User: Which surface does this nanobody cover on its target, a DNA-binding transcriptional regulator of the ArsR family from Alphaproteobacteria?

Target: MTQDDLLKLQDKARNASTLLKAMSNEYRLLILCQLLGQERSVGELERVVGLSQSALSQHLARLRRDDLVRTRRVAQTIFYSLKGEEVASVLGTLYDIYCAPAASDAQDGTRDGTQDGTQDGTQDGTAPGARLEAGASVA

Starting nanobody: QVQLVESGGALVQPGGSLRLSCAASGFTGRESIMRWYRQAPGKEREWVAGMLSRGNYRSYEDSVKGRFTISRDDARNTVYLQMNSLKPEDTAVYYCNVESRNDYWGQGTQVTVSS

A model of the two together, with the target as the first chain:
Amino acid sequence: MTQDDLLKLQDKARNASTLLKAMSNEYRLLILCQLLGQERSVGELERVVGLSQSALSQHLARLRRDDLVRTRRVAQTIFYSLKGEEVASVLGTLYDIYCAPAASDAQDGTRDGTQDGTQDGTQDGTAPGARLEAGASVA
Amino acid sequence: QVQLVESGGALVQPGGSLRLSCAASGFTGRESIMRWYRQAPGKEREWVAGMLSRGNYRSYEDSVKGRFTISRDDARNTVYLQMNSLKPEDTAVYYCNVESRNDYWGQGTQVTVSS
Repeated sequence: MTQDDLLKLQDKARNASTLLKAMSNEYRLLILCQLLGQERSVGELERVVGLSQSALSQHLARLRRDDLVRTRRVAQTIFYSLKGEEVASVLGTLYDIYCAPAASDAQDGTRDGTQDGTQDGTQDGTAPGARLEAGASVA
Repeated sequence: QVQLVESGGALVQPGGSLRLSCAASGFTGRESIMRWYRQAPGKEREWVAGMLSRGNYRSYEDSVKGRFTISRDDARNTVYLQMNSLKPEDTAVYYCNVESRNDYWGQGTQVTVSS
């Protein structure tokens, strides 16, 4: 392995470590799951994650610092969405493993659900048992 | 280079249906987040629907749930928005958005729902 090859491997390991450390908190993981494929306001996130405004703000600041989320201002409201394919890939995998129940998008506020696992609108062969994201929109 | 091209916008009557397409080319990443946004006259752009390129996760803004369906054809690298039971308040320019290495946007396609 050349020195240049070693330096490239170390950079990749550092980038992956940063991503995993940012995701390794239960509340930050829940926040990121609420942003799968959608955009949510801070108010929506407070309600669905169950954190105080102060605690949520600290977690969102960490996610912004580690470049895992984008923000978009609409009037006095700030919306969050996922940034980058890496976080989406890891979250998608975790979602498929833990949260892919049959009653996914029923939005019942239980486990992290997904689509109901039907063939309608899903073509990638995801296993049954998708979880439901708490997808309530407050905006 | 990465390009997103929306098509399928049209004038339809209330209660009608329309299918929007977003053809994507030039992507080198296999993982992405695909979204539809819309912007009505005089309003800010708003999120409508989203999905991951992998898995079965899909999500919708409350006012379109049960009426709109986001989907993807991987072979054609195209994202769709099937819009049923259209209402005048669905009138907007619809934008395709893909989050991958960067945040990519199409140019928009006009949907007008009017009698």

Expert: It covers the target's L36–E39 loop, strand residues including R70, R72, V74 and L82, and the turn into the helix carrying E85, A88 and S89. All three CDRs and part of the framework take part, with numbering sequential along each chain. Structures and binding effects here are model predictions, so experiments could show something different.

User: The first candidate combines R54D and S59N in CDR2. R54 only grazes the target's S89 and T93, while S59 hydrogen-bonds to the G37 backbone and rests against Q38. Is binding preserved?

Expert: No, predicted binding is greatly reduced, and no reliable pose emerges. Asparagine may fit the loop poorly, or the charge reversal may be unfavorable; the pair doesn't tell us which. The starting design stays.

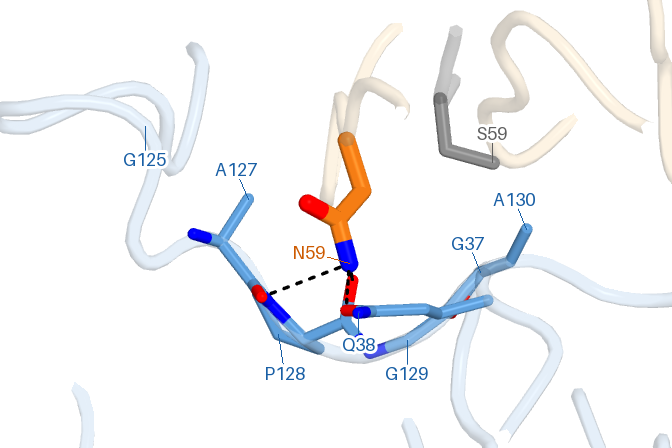
S59N near the target's G37 and Q38, with the old side chain gray, the new one orange and target residues blue. The close-ups each come from a single predicted structure, whose polar contacts are dashed; the description keeps to bonds found in a majority of the models.

User: In CDR1, R35 hydrogen-bonds to the backbone of the target's L82. Is R35I likely to hurt the interaction?

Expert: Yes, it likely hurts a great deal. The model cannot place this candidate with confidence. Short, branched isoleucine has no polar group and may lack the reach needed here.

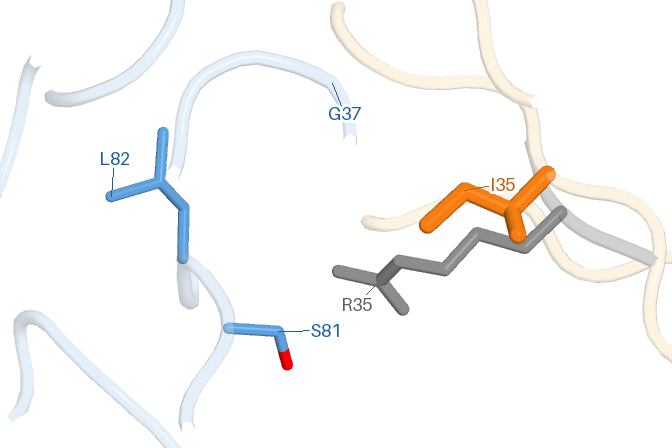
R35I with the target's G37, S81 and L82.

User: E31, also in CDR1, lies against the target's S89. Is E31Y likely to strengthen binding?

Expert: Yes, likely, and this becomes the best design so far. The pose shifts, and tyrosine covers A88 as well as S89. A broad ring plausibly suits these small helix residues, and removing a negative charge near the target's E85 may help too.

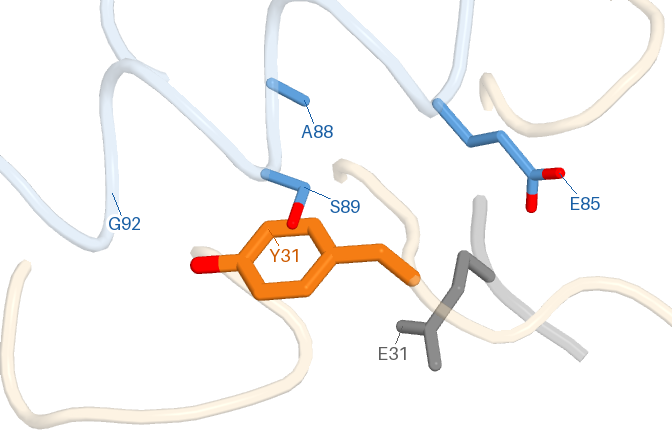
E31Y beside the target's E85, A88, S89 and G92.

User: With Y31 in place, what does L52F do to binding? This CDR2 leucine sits against the target's L36.

Expert: It weakens predicted binding sharply. Phenylalanine reaches L36, A88 and G92, and the binder's R54 gains a salt bridge to D96, but the pose moves and the binder's Y57 leaves the target's Y95. The ring may be too bulky, gaining contacts at the expense of overall fit.

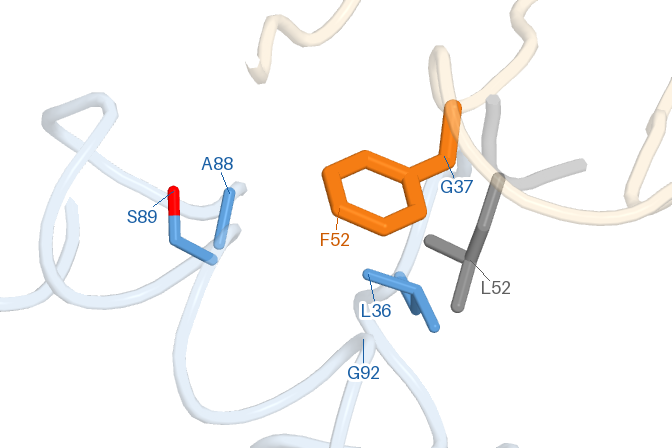
L52F among the target's L36, G37, A88, S89 and G92.

User: Does binding survive L52S, which puts a small residue at that same contact with L36?

Expert: No, it is predicted to fall steeply, with no dependable pose. Serine probably leaves a gap where leucine supplies a hydrophobic contact, so L52 stays.

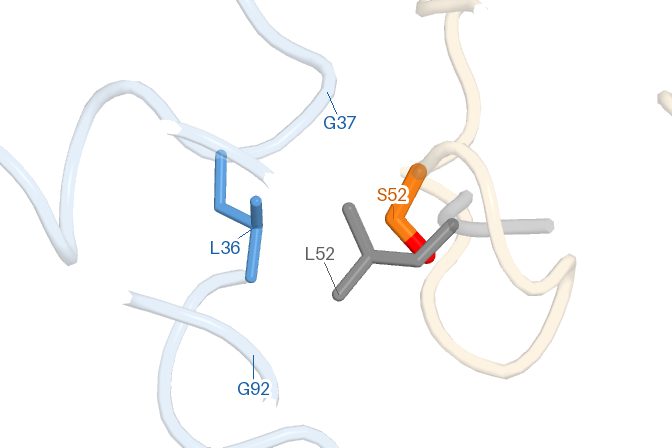
L52S near the target's L36, G37 and G92.

User: Y31 covers the target's A88 and S89, and G50 in CDR2 just brushes G37. Would Y31K with G50Q hurt?

Expert: Yes, the pair is expected to hurt badly, and the model finds no convincing arrangement. Lysine gives up the ring's flat surface, and glutamine may crowd the space glycine leaves. Either could be responsible.

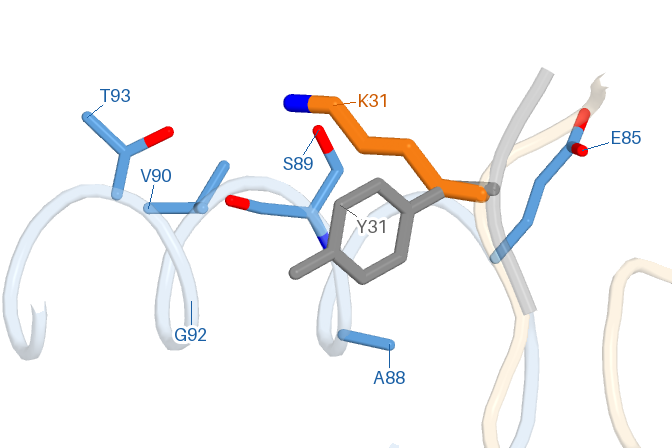
Y31K, with the variant laid onto the earlier design's pose, near the target's E85, A88 and S89.

User: Y57 in CDR2 hydrogen-bonds to the target's L36 backbone and leans on L36 and Y95. Might Y57N strengthen binding?

Expert: No, it probably weakens it greatly. Asparagine only skims L36 and G37, and in the shifted pose the binder's Y31 loses A88. Tyrosine seems to provide both a packing surface and a hydrogen bond at a distance asparagine cannot span.

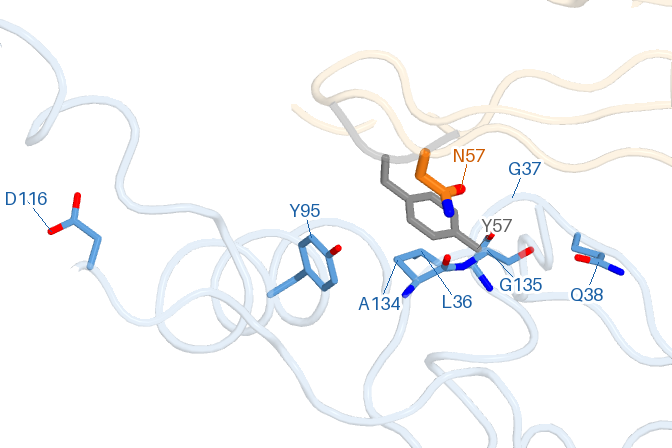
Y57N with the target's L36, G37, Q38 and Y95.

User: M51 in CDR2 has no consistent contact with the target. What does M51I do?

Expert: It weakens predicted binding. Isoleucine makes no lasting contact either, though the pose changes. Contacts don't explain the loss; methionine may support the shape of CDR2 from within.

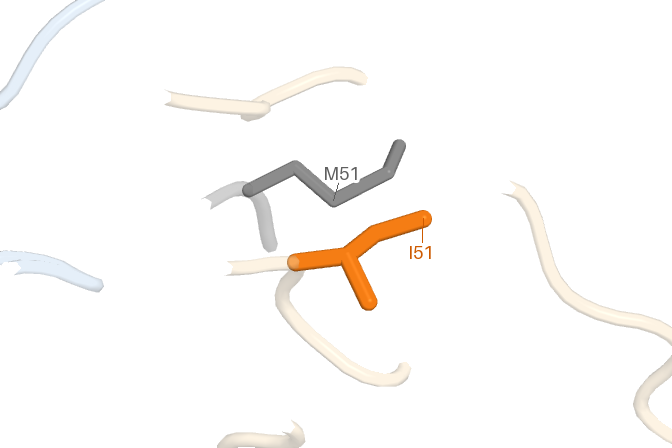
M51I, with no target residue close enough to be drawn.

User: Next, M51Q comes with S100I in CDR3, where the S100 backbone hydrogen-bonds to the backbone of the target's E85. Is binding preserved?

Expert: No, the prediction is far poorer and gives no trustworthy pose. Isoleucine keeps the backbone groups, but its bulk could disturb their alignment, while glutamine could unsettle CDR2. Their effects can't be separated.

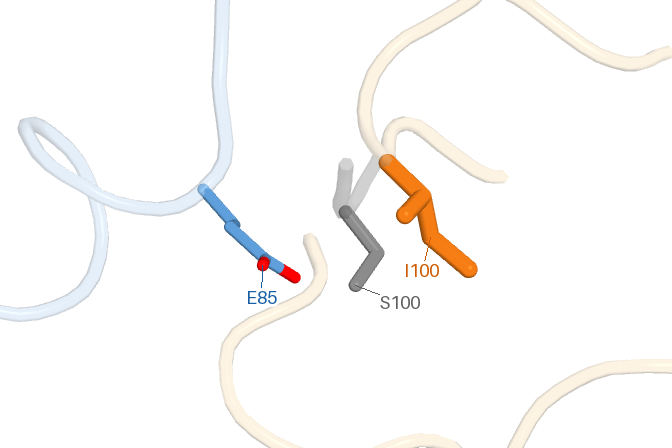
S100I beside the target's E85.

User: Is Y31N likely to hurt, given that tyrosine's contact with the target's A88 and S89?

Expert: Yes, it likely does. The binder shifts so that asparagine touches E85 and S89 but misses A88, while its E99 gains contact with the target's R70. A small amide presumably covers the helix less well, and Y31 remains.

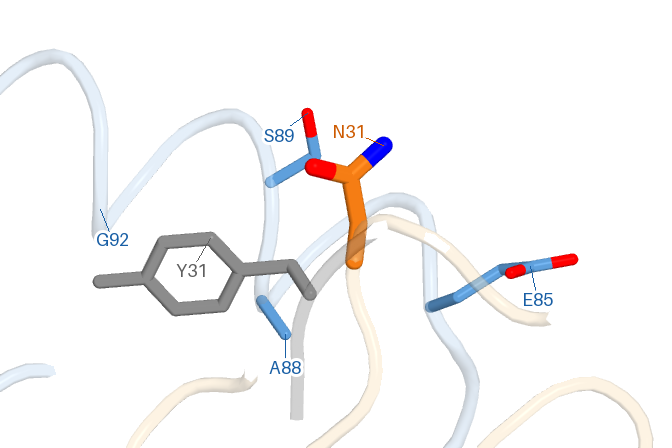
Y31N near the target's E85, A88, S89 and G92.

User: In the best design so far, R54 has no persistent target contact. Is R54K likely to strengthen binding?

Expert: Yes, likely, and K54 joins Y31 in the best design so far. Lysine keeps the positive charge and also makes no regular contact. The pose adjusts, however: the binder's Y31 backbone hydrogen-bonds to E85, and its E99 settles against R70. The benefit appears indirect, and its cause is unclear.

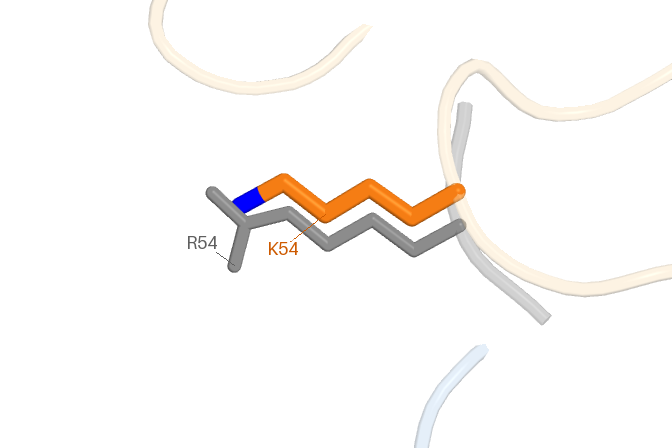
R54K, with no target residue near enough to be drawn.

User: The R30 backbone in CDR1 now hydrogen-bonds to the target's E85. Y57 hydrogen-bonds to Q38 and the L36 backbone, and touches L36, Y95 and A134. What do R30S and Y57R do together?

Expert: They weaken predicted binding severely. Serine hardly meets E85, and arginine keeps only the packing against L36. As the pose moves, the binder's I33, Y37 and W47 lose contacts with G37 and E39. Losing the tyrosine is a plausible cause, given Y57N, but R30S may contribute.

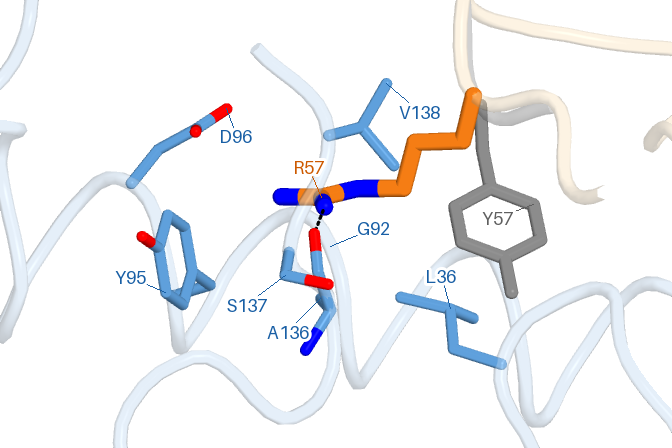
Y57R, with the old binder laid onto the new pose, near the target's L36, G92, Y95 and D96.

User: S32 in CDR1 makes no sustained target contact. Is binding preserved with S32A?

Expert: Yes, it is predicted to be essentially preserved. Alanine also stays clear of the target, so the hydroxyl seems dispensable. The pose shifts and the binder's Y37 loses its hydrogen bond to E39, apparently at little cost. With no gain, S32 is kept.

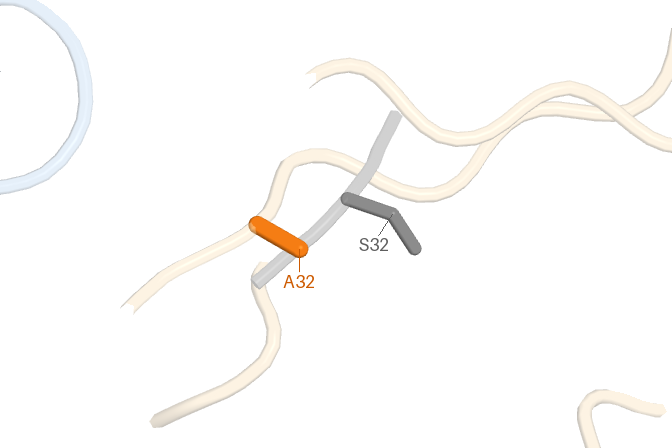
S32A, with no target residue in drawing range.

User: R35 hydrogen-bonds to the target's L82 backbone, and D103 in CDR3 lies against R70. Would R35Y with D103N hurt the interaction?

Expert: No, the pair is expected to help, and it enters the best design so far. Tyrosine trades the L82 bond for packing against G37 and Q38, and asparagine still touches R70. The binder's I33 loses contact with G37, and its E99 loses packing with R70 and G84. Tyrosine may have the reach isoleucine lacks at position 35, but neither substitution can be credited alone.

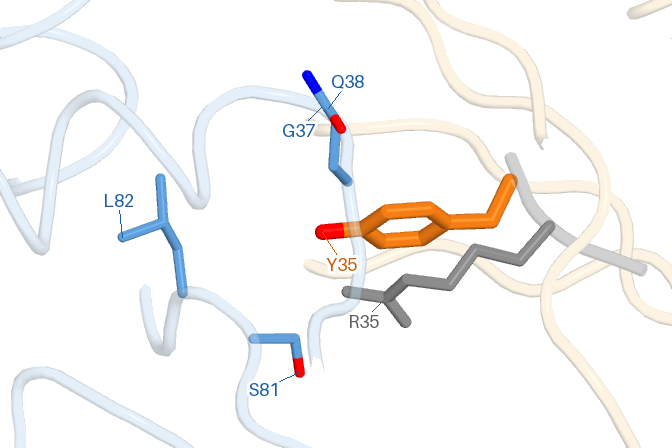
R35Y among the target's G37, Q38, S81 and L82.

User: Y31 covers the target's A88 and S89 and bonds to E85 through its backbone, while R58 in CDR2 has no stable contact. Is Y31L with R58Q likely to strengthen binding?

Expert: No, it probably weakens it. Neither new residue holds onto the target, and the repositioned binder loses the bond from R30 to E85 and the contact from Y57 to A134. This fits a preference for a ring at 31, though R58Q may share the blame.

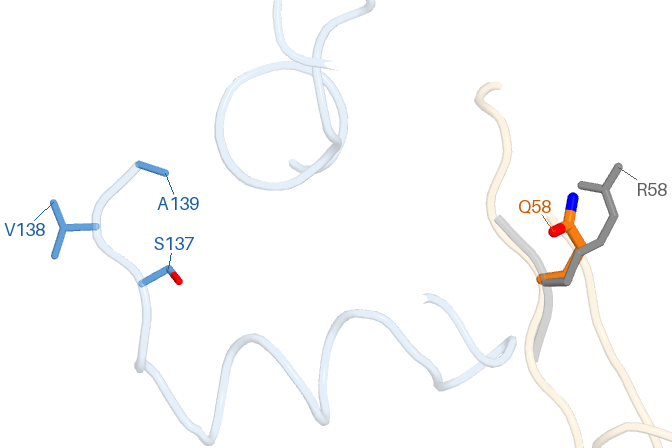
R58Q near the target's S137, V138 and A139.

User: What does L52R with G55F do? L52 rests on the target's L36, and G55, also in CDR2, makes no consistent contact.

Expert: It weakens predicted binding drastically, leaving no credible pose. Arginine would bring a charge to a hydrophobic contact, and phenylalanine could strain a turn that relies on glycine. One or both may matter.

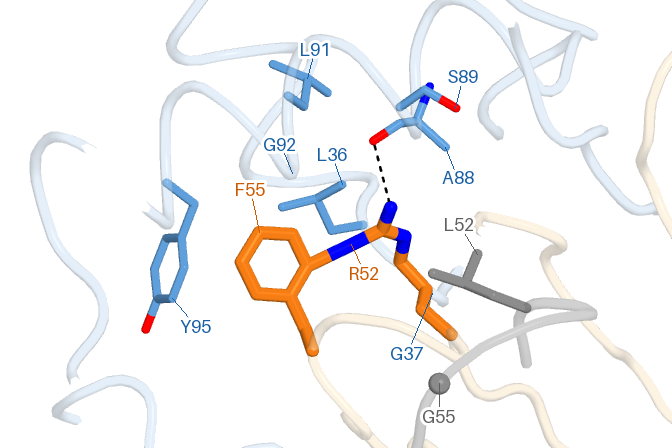
L52R and G55F with the target's L36, A88, L91, G92 and Y95.

User: Is binding preserved with L52M, which keeps a hydrophobic residue against the target's L36?

Expert: No, predicted binding is reduced. Methionine touches L36 and adds A88, but the binder moves, losing the Y31 backbone bond to E85 and the Y57 contact with A134. Taken with the other substitutions here, this suggests that leucine's shape matters as well as its hydrophobicity.

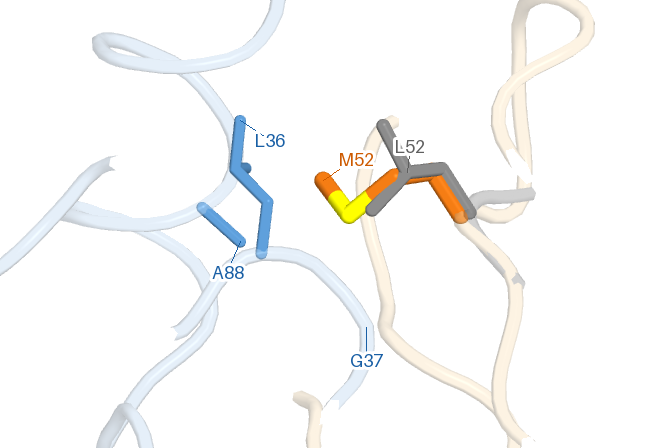
L52M, with the old binder laid onto the new pose, beside the target's L36, G37 and A88.

User: R101 in CDR3 lies against the target's E85 and forms a salt bridge with it. Is R101K likely to hurt?

Expert: No, the interaction probably stays about the same. Lysine only grazes E85, and the binder's Y57 loses A134 as the pose shifts. The salt bridge may contribute little, or the retained charge may suffice. R101 stays.

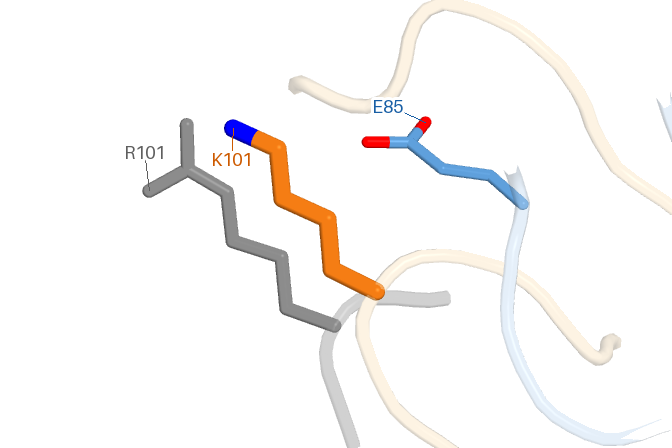
R101K beside the target's E85.

User: Which design is best overall?

Expert: The one carrying E31Y, R35Y, R54K and D103N. Its predicted binding is far better than the starting design's, and its interface is modelled with confidence.

Final nanobody: QVQLVESGGALVQPGGSLRLSCAASGFTGRYSIMYWYRQAPGKEREWVAGMLSKGNYRSYEDSVKGRFTISRDDARNTVYLQMNSLKPEDTAVYYCNVESRNNYWGQGTQVTVSS

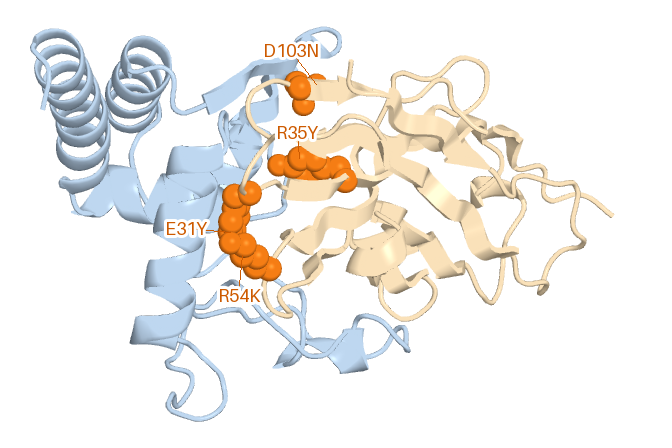
The whole final complex, with the target pale blue, the binder pale orange and the side chains that differ from the start as orange spheres.

User: So what does this target want from a binder?

Expert: At the target's L36–E39 loop, the predictions favor leucine at binder position 52 against L36, and tyrosine at 57 to both pack and hydrogen-bond to the backbone. Tyrosine at 35 is favored together with N103. The binder's S59, Y37 and W47 also hold this loop, though none is tested alone.

On the helix, they favor tyrosine at 31 over A88 and S89, with the binder's backbone at 30, 31 and 100 hydrogen-bonding to E85. Arginine or lysine serves at 101, and lysine is preferred at 54. The binder's I33 against L82 and A88, its E99 salt bridge to R70, and its E44 and R45 along the strand complete the modelled interface, but are never varied.

The predictions argue against changing the size or shape of L52, replacing the rings at 31 and 57, or putting isoleucine at 35 or 51. Extra contacts alone do not make a better design, and residues that never touch the target can still change the predicted fit.